The surface this nanobody covers is a mostly helical patch where acidic side chains lie beside leucines and an isoleucine. It belongs to a HigA2-like helix-turn-helix domain-containing protein from unclassified Betaproteobacteria. All structures and binding outcomes described here come from computation, not measurement.

Target sequence: MAAKPPSSRLRALLRARITRRIDELHLNRADAAEELGFTASQLTRLRADEDIFSLDRLVEAASAIGLAVRMTATRPYG

Starting nanobody (VHH): DVQLVESGGGLVQPGGSLRLSCAASGRTVSSYAMGWFRQAPGKEREFVVAISRHGITRDAVSLEGRFTISRDNAKNTVYLQINSLRPEDTAVYYCASATRGGGAGVYLEEKYAYWGQGTLVTVSS

The predicted pose of the binder on its target:
Amino acid sequence: MAAKPPSSRLRALLRARITRRIDELHLNRADAAEELGFTASQLTRLRADEDIFSLDRLVEAASAIGLAVRMTATRPYG
Amino acid sequence: DVQLVESGGGLVQPGGSLRLSCAASGRTVSSYAMGWFRQAPGKEREFVVAISRHGITRDAVSLEGRFTISRDNAKNTVYLQINSLRPEDTAVYYCASATRGGGAGVYLEEKYAYWGQGTLVTVSS
């Protein structure tokens, strides 16, 4: 399997969190697409966990539905 | 024919609270994203908070959650609750109505088609 880009895990976490937030808000498909600023196709691919969104796109989408995105960087062990 | 009229501004003490109102006519506030912006003397206008047509809210992170937007659909009115007022909150506060209902990009002034004339909040030092 090919090595994944460095931000792959962050993008996957954001996709999952956005999907969960949509469910928490009880948004139907059309309303979710409107709030995220996504097309219907983009929403389908988001829910299918497709890795087609940039980190910037995902941070903006998360913010649009009320998520605060914070990132930290720490040194491993010491 | 769309009008937004802010009210509730005035002189307040640091640490106090204030609620601003934005009465809308010519458009239903529950059908569009609604936002509050502010402009301090000598500074550019900045985003404060917004609410999407579905009730999802978003605020400027730098304001530390002290600003809360709410909506009363029966009165066609949007509110801004300001808590723990600080001297740097002194500004003219503007209500604005977006062209769309969703929350994407609501921090950007270009998303807003209609603006009120503003209400002045002064926090004494």

Numbering runs sequentially along each chain. At the start, the binder's CDR2 meets target Glu35 through Ser52, His54 and Ile56, while Arg53 and Arg58 form salt bridges with target Glu34 and Glu60, respectively. CDR3 hydrogen-bonds to target Glu35 and Glu60, largely through its backbone. Each trial alters the best binder so far, called the parent sequence, and is compared with it.

Trial 1 puts aspartate in place of Gly102, a CDR3 residue that grazes target Glu34 and Glu35. Predicted affinity is lower, and the glycine stays. Asp102 rests against Glu34, and binder Ala104 loses its backbone hydrogen bond with Glu35. An acid beside acids may be unfavorable, or the loop may need glycine's flexibility.

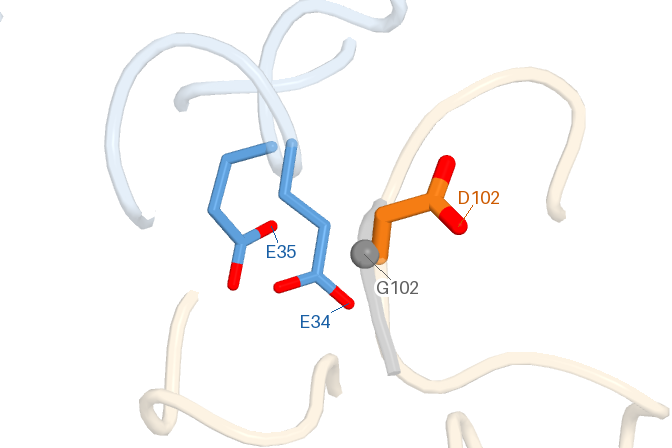
Aspartate (new, orange) in place of Gly102 (old, gray), with target Glu34 and Glu35 in blue. Each close-up shows one of several predicted models, with close polar atoms joined by dashes; the text counts only contacts that most of the models share.

Trial 2 tests glutamine in place of Arg58, which pairs with target Glu60 and lies against Ser63. The variant is expected to be a stronger binder and becomes the parent sequence. Gln58 keeps the Ser63 contact but gives up the salt bridge, so the contacts do not explain the gain.

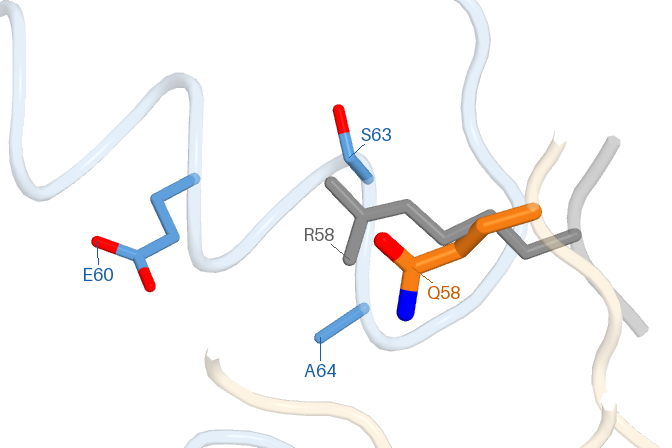
Glutamine in place of Arg58, with target Glu60, Ser63 and Ala64.

Trial 3 has arginine in place of Gly101, which sits in CDR3 just within reach of target Glu34 and Glu35. The result is a predicted loss, and the variant is set aside. Arg101 lies against Glu34, and binder Gly103 gains a hydrogen bond between its backbone and that of Glu35. These contacts look favorable and leave the loss unexplained.

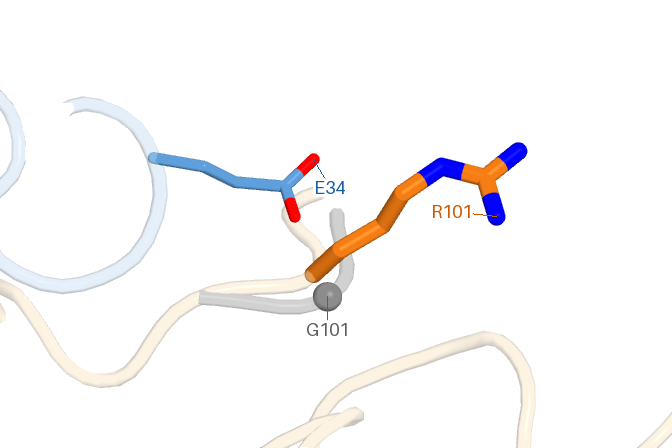
Arginine in place of Gly101, with target Glu34.

Trial 4 combines methionine in place of His54 with serine in place of Gly102. The histidine touches target Leu27 and hydrogen-bonds to Asp31 and Glu35, while the glycine skims Glu34 and Glu35. Predicted affinity is much lower, and neither substitution is kept. Met54 touches Asp31 and Glu35 without hydrogen bonding, and Ser102 bonds to the Glu34 backbone, but binder Ala104 again loses its bond to Glu35. Removing a polar partner for the acids and distorting CDR3 could both contribute.

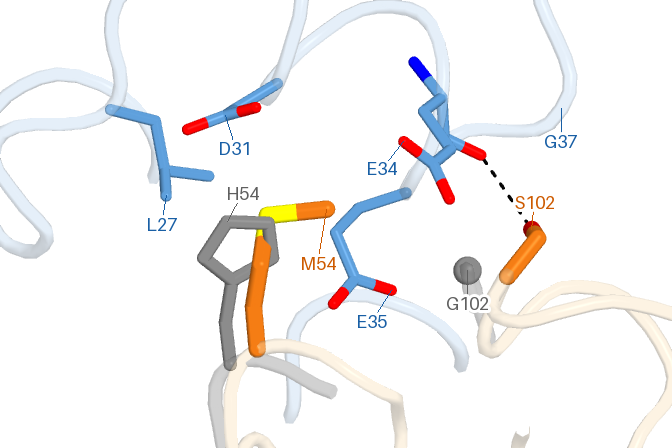
Methionine in place of His54 and serine in place of Gly102, with target Leu27, Asp31, Glu34 and Glu35.

Trial 5 introduces tyrosine in place of Ser52 and threonine in place of Gly103. Both old residues hydrogen-bond to target Glu35, the glycine through its backbone. A large predicted loss rules out the pair. The binder shifts, with Tyr52 against target Ser63 and Ala64 and Thr103 bonded to the Glu35 backbone. Binder Arg53 now pairs with Glu35, and binder His54 leaves target Leu27 and Asp31 for Ile65. One or both larger side chains probably crowd the original fit.

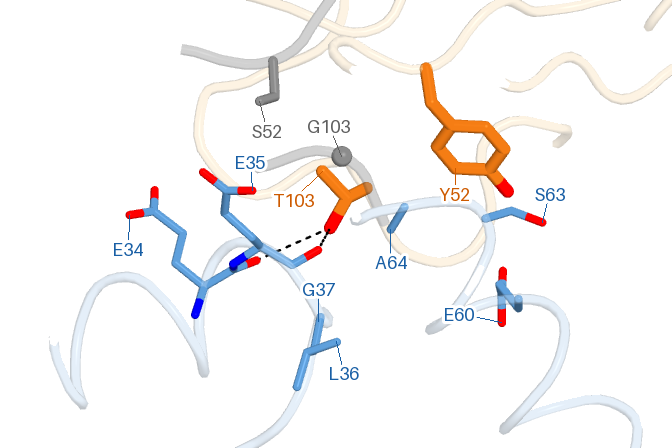
Tyrosine in place of Ser52 and threonine in place of Gly103, with target Glu35, Ser63 and Ala64.

Trial 6 puts glutamate in place of Arg100 and asparagine in place of Tyr107, both in CDR3. In the parent sequence, the arginine has no lasting target contact and the tyrosine only brushes target Glu60. Predicted affinity is about the same, so the parent sequence stands. Neither new residue engages the target, which may explain the tolerance. Elsewhere, binder Gly103 gains a bond to the backbone of target Glu35, and binder His54 loses touch with target Leu27.

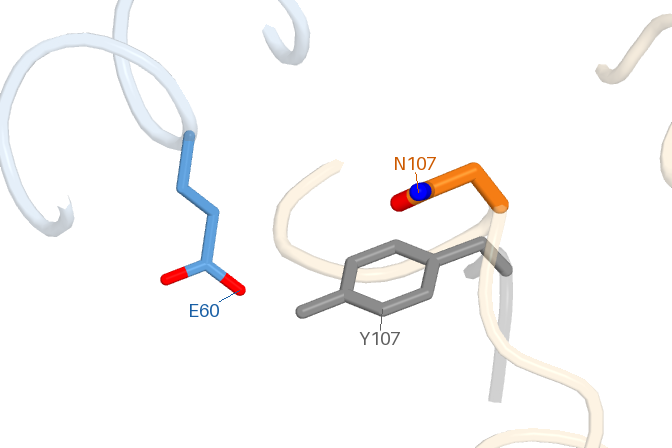
Asparagine in place of Tyr107, with target Glu60.

Trial 7 tests tyrosine in place of both Gln58, which lies against target Ser63, and Gly103, whose backbone bonds to target Glu35. This design is expected to be a much weaker binder and is dropped. Its placement on the target is too uncertain to assign contacts. A ring may not fit at position 103, though Tyr58 could share responsibility.

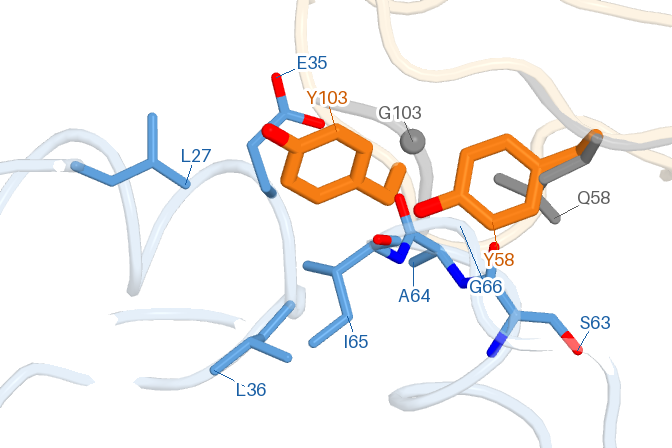
Tyrosine in place of Gln58 and Gly103, overlaid on the parent sequence's pose, with target Glu35, Ser63 and Ala64.

Trial 8 has only valine in place of Gly103, the residue with that backbone bond to target Glu35. Predicted affinity falls sharply, and the glycine stays. No reliable bound arrangement emerges. This substitution alone is enough for a large loss, suggesting that the loop needs glycine's small size or unusual backbone angles here.

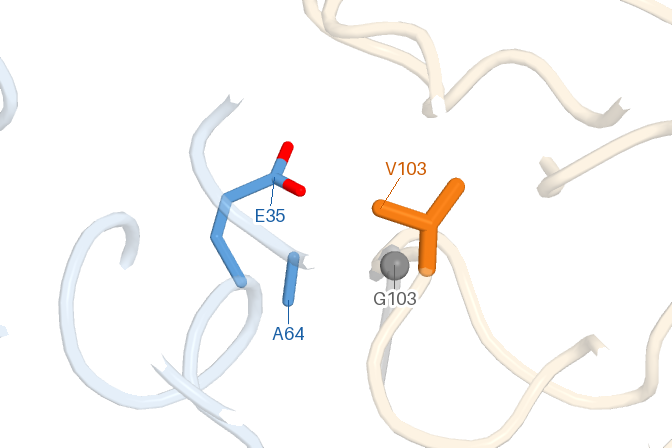
Valine in place of Gly103, with target Glu35 and Ala64.

Trial 9 pairs arginine in place of Ser52 with leucine in place of Ile56. The serine hydrogen-bonds to target Glu35, and the isoleucine nestles against Leu25, Glu35 and Ile65. The predicted loss is large, and both are discarded. The complex cannot be modelled with confidence. Arginine may be too long for this spot despite its complementary charge, but the leucine's effect cannot be separated.

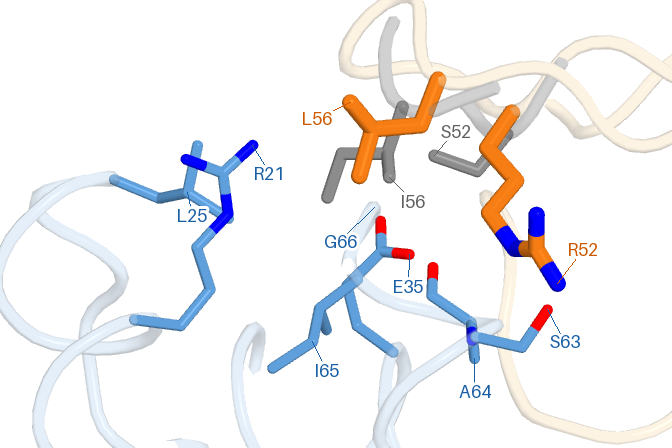
Arginine in place of Ser52 and leucine in place of Ile56, with target Leu25, Glu35 and Ile65.

Trial 10 puts tyrosine in place of Arg53 and arginine in place of Gly101. In the parent sequence, Arg53 only grazes target Asp31, Glu34 and Glu35, and Gly101 skims the same glutamates. Predicted affinity is higher, and both substitutions are carried forward. Tyr53 lies across these acids and hydrogen-bonds to Asp31. Target Glu34 gains a salt bridge with binder Arg100 and bonds to the backbones of Arg101 and Gly102, although binder His54 releases Glu35. Since Arg101 alone was a loss on the same parent sequence, the tyrosine makes the difference, by itself or in concert with the arginine. Its ring plausibly offers a broad contact surface while its hydroxyl satisfies a carboxylate.

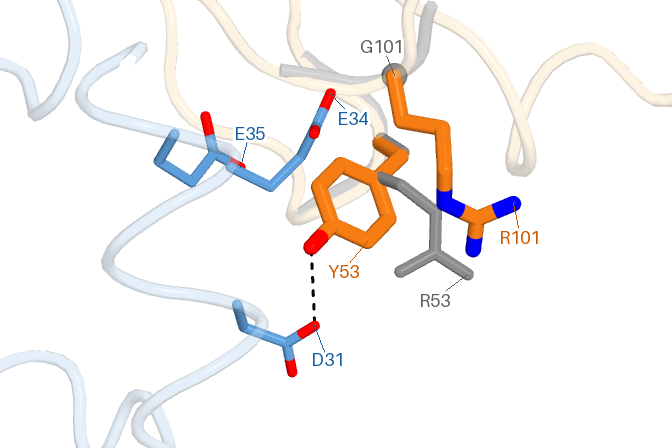
Tyrosine in place of Arg53 and arginine in place of Gly101, with target Asp31, Glu34 and Glu35.

Trial 11 introduces serine in place of both Tyr53 and His54. Each hydrogen-bonds to target Asp31, with the tyrosine also covering Glu34 and Glu35 and the histidine reaching Leu27. The variant is expected to be a weaker binder and is not kept. Ser53 hardly reaches the target, and Ser54 bonds to Glu35 instead. The short side chains probably leave too much of the surface around Asp31 uncovered.

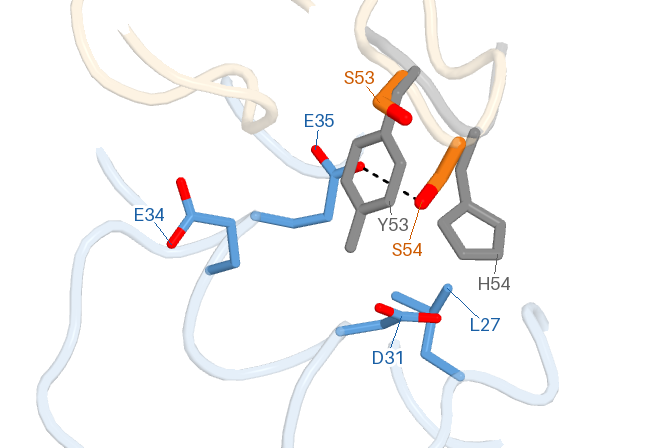
Serine in place of Tyr53 and His54, with target Leu27, Asp31, Glu34 and Glu35.

Trial 12 combines tryptophan in place of Ile56, which touches target Glu35 and Ile65, with glutamine in place of Gly102, whose backbone bonds to target Glu34. Predicted affinity is far lower, leaving the parent sequence unchanged. There is no dependable model of the new contacts. Tryptophan may be too bulky, and every replacement of Gly102 so far has accompanied a loss, so either could be responsible.

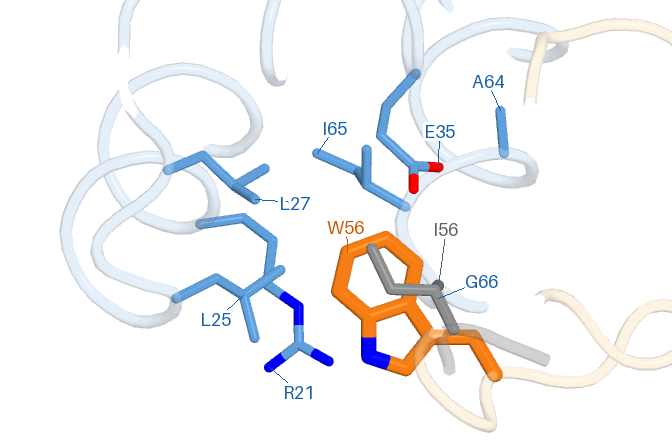
Tryptophan in place of Ile56, with target Leu25, Glu35 and Ile65.

Trial 13 tests lysine in place of His54 and valine in place of Thr99. The histidine touches target Leu27 and hydrogen-bonds to Asp31, while the threonine, in CDR3, makes no consistent contact. The pair brings a predicted gain and enters the parent sequence. Lys54 forms a salt bridge with Asp31 and lies along Leu27 and Glu35, whereas Val99 stays off the target. Lysine's hydrocarbon stem and charged tip suit this mixed surface, making it the likelier cause, though neither substitution is tested alone.

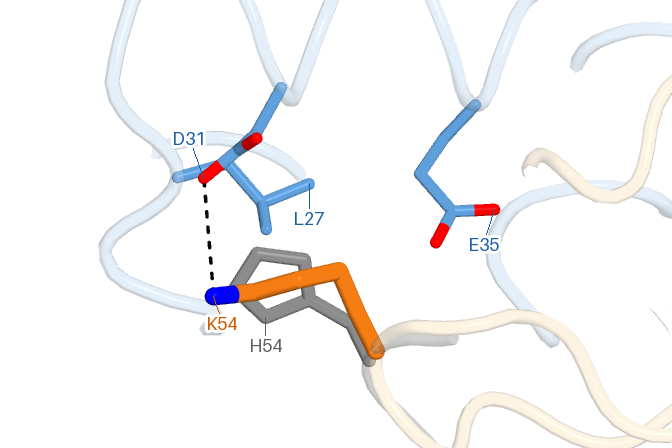
Lysine in place of His54, with target Leu27, Asp31 and Glu35.

Trial 14 has valine in place of Ile56 and methionine in place of Arg101. The isoleucine contacts target Leu25, Glu35 and Ile65, and the arginine rests on Glu34 and bonds to it through the backbone. A much weaker binder is expected, and the variant is dropped. Val56 has no persistent contact, Met101 only brushes Glu35, and binder Gly105 and Tyr107 let go of target Glu60. Shorter hydrophobic reach, lost positive charge or both may loosen the wider interface.

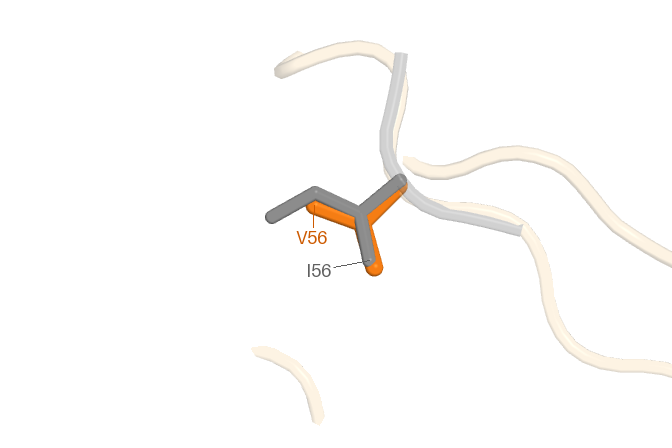
Valine in place of Ile56, with the earlier binder overlaid on the variant's pose.

Trial 15 puts glutamine in place of Tyr53 and asparagine in place of Lys54. Both old residues engage target Asp31, by a hydrogen bond and a salt bridge respectively. The outcome is a large predicted loss, and neither is retained. Gln53 scarcely touches target Glu35, while Asn54 bonds to it and keeps the lysine's packing without the salt bridge. Binder Arg101 and Gly102 lose their backbone bonds to target Glu34, suggesting that this part of CDR2 helps seat CDR3.

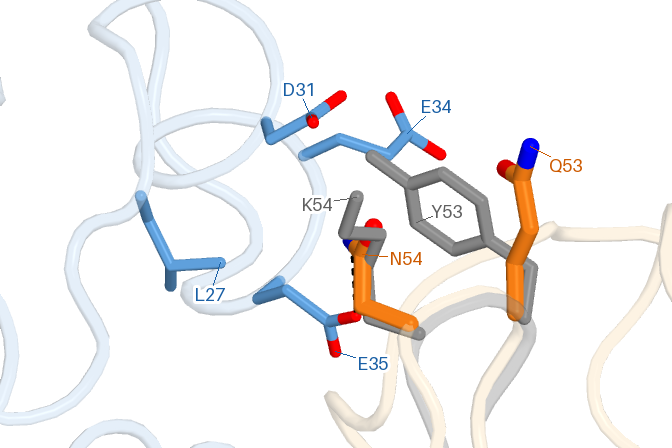
Glutamine in place of Tyr53 and asparagine in place of Lys54, with target Leu27, Asp31, Glu34 and Glu35.

Trial 16 introduces lysine in place of both Tyr53, which spans target Asp31, Glu34 and Glu35, and Arg101, which holds Glu34. Predicted affinity is much lower, so the parent sequence stands. Lys101 still rests on Glu34, but Lys53 makes only glancing contact. Binder Lys54 and Gly103 gain backbone bonds to Glu35, yet Arg100 and Gly102 lose their bonds to Glu34, and Tyr107 leaves target Glu60. Positive charge apparently cannot stand in for the fit of the old side chains.

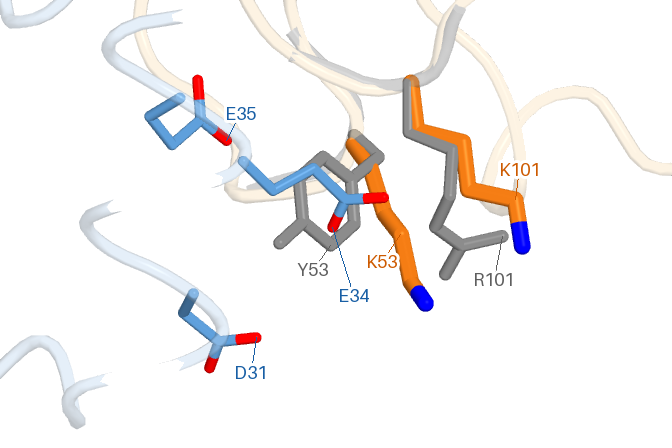
Lysine in place of Tyr53 and Arg101, with target Asp31, Glu34 and Glu35.

Trial 17 pairs glycine in place of Ala104 with aspartate in place of Tyr107. The alanine shares a backbone hydrogen bond with target Glu35, and the tyrosine leans on target Glu60. The variant shows a predicted loss and is set aside. Gly104 preserves the bond, while Asp107 loses contact. Because asparagine at 107 was tolerated in trial 6, repulsion from Glu60 or a looser loop seems likelier than the missing ring alone.

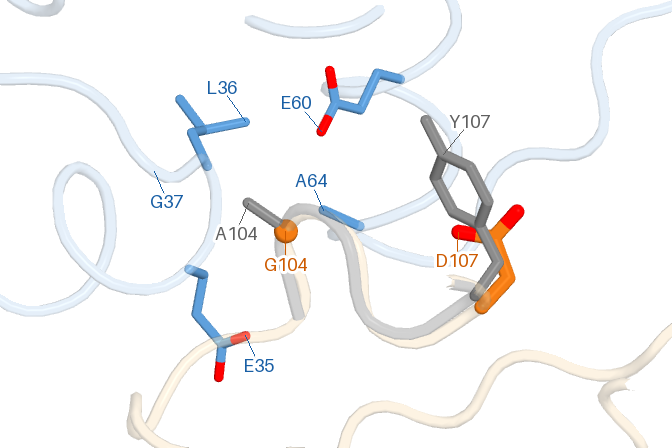
Glycine in place of Ala104 and aspartate in place of Tyr107, with target Glu35 and Glu60.

Trial 18 tests glycine in place of Glu110, a CDR3 residue with no sustained target contact. Predicted affinity is essentially unchanged, and the glutamate stays. Gly110 also remains off the target, consistent with a position that contributes little to the interface.

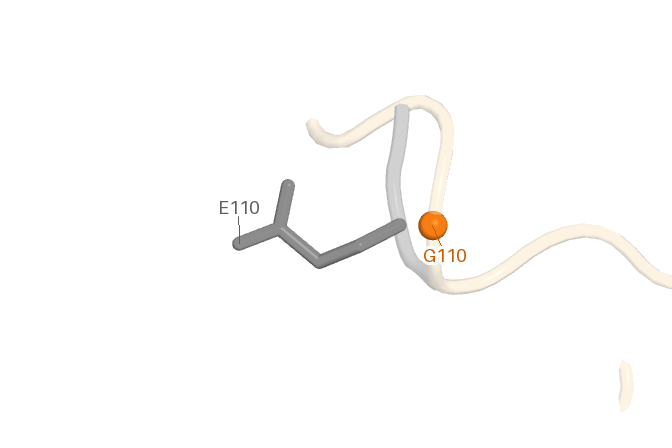
Glycine in place of the binder's Glu110.

The best design overall is the one from trial 13, which differs from the start by Tyr53, Lys54, Gln58, Val99 and Arg101. It is expected to be a much stronger binder than the starting nanobody, and its interface is modelled with confidence.

Final sequence: DVQLVESGGGLVQPGGSLRLSCAASGRTVSSYAMGWFRQAPGKEREFVVAISYKGITQDAVSLEGRFTISRDNAKNTVYLQINSLRPEDTAVYYCASAVRRGGAGVYLEEKYAYWGQGTLVTVSS

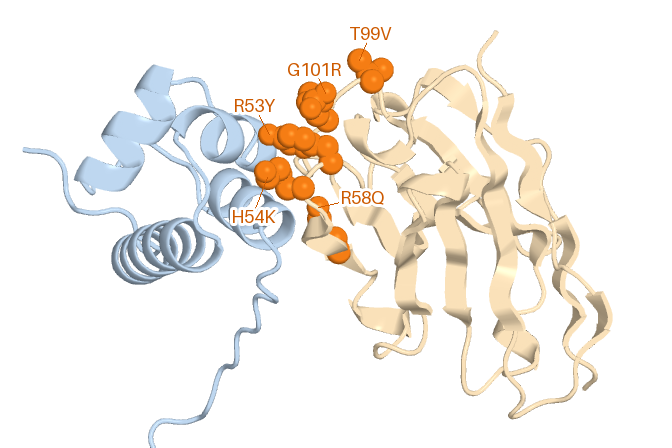
The final complex, with the target in pale blue, the binder in pale orange and the side chains changed from the start as orange spheres.

The predictions favor a binder that surrounds target Asp31, Glu34 and Glu35 with CDR2 and CDR3. In CDR2, that means a small hydrogen-bonding serine at 52, a tyrosine at 53 to cover the acids, and a lysine at 54 to pair with Asp31. Isoleucine at 56 reaches target Leu25 and Ile65, and glutamine is preferred to arginine at 58, beside target Ser63 and Ala64. In CDR3, Arg100 and Arg101 meet Glu34, although Arg101 is favored only in designs that also have Tyr53. The backbone of Gly102, Gly103, Ala104 and Gly105 bonds to target Glu34, Glu35 and Glu60, and this stretch appears best kept small.

The predictions argue against adding side chains at binder positions 102 and especially 103. Less certainly, because the evidence comes from paired substitutions, they also disfavor bulk at 52, replacing Ile56, and short polar residues at 53 and 54. Acidic as this surface is, they favor positive charge only where the side chain also fits.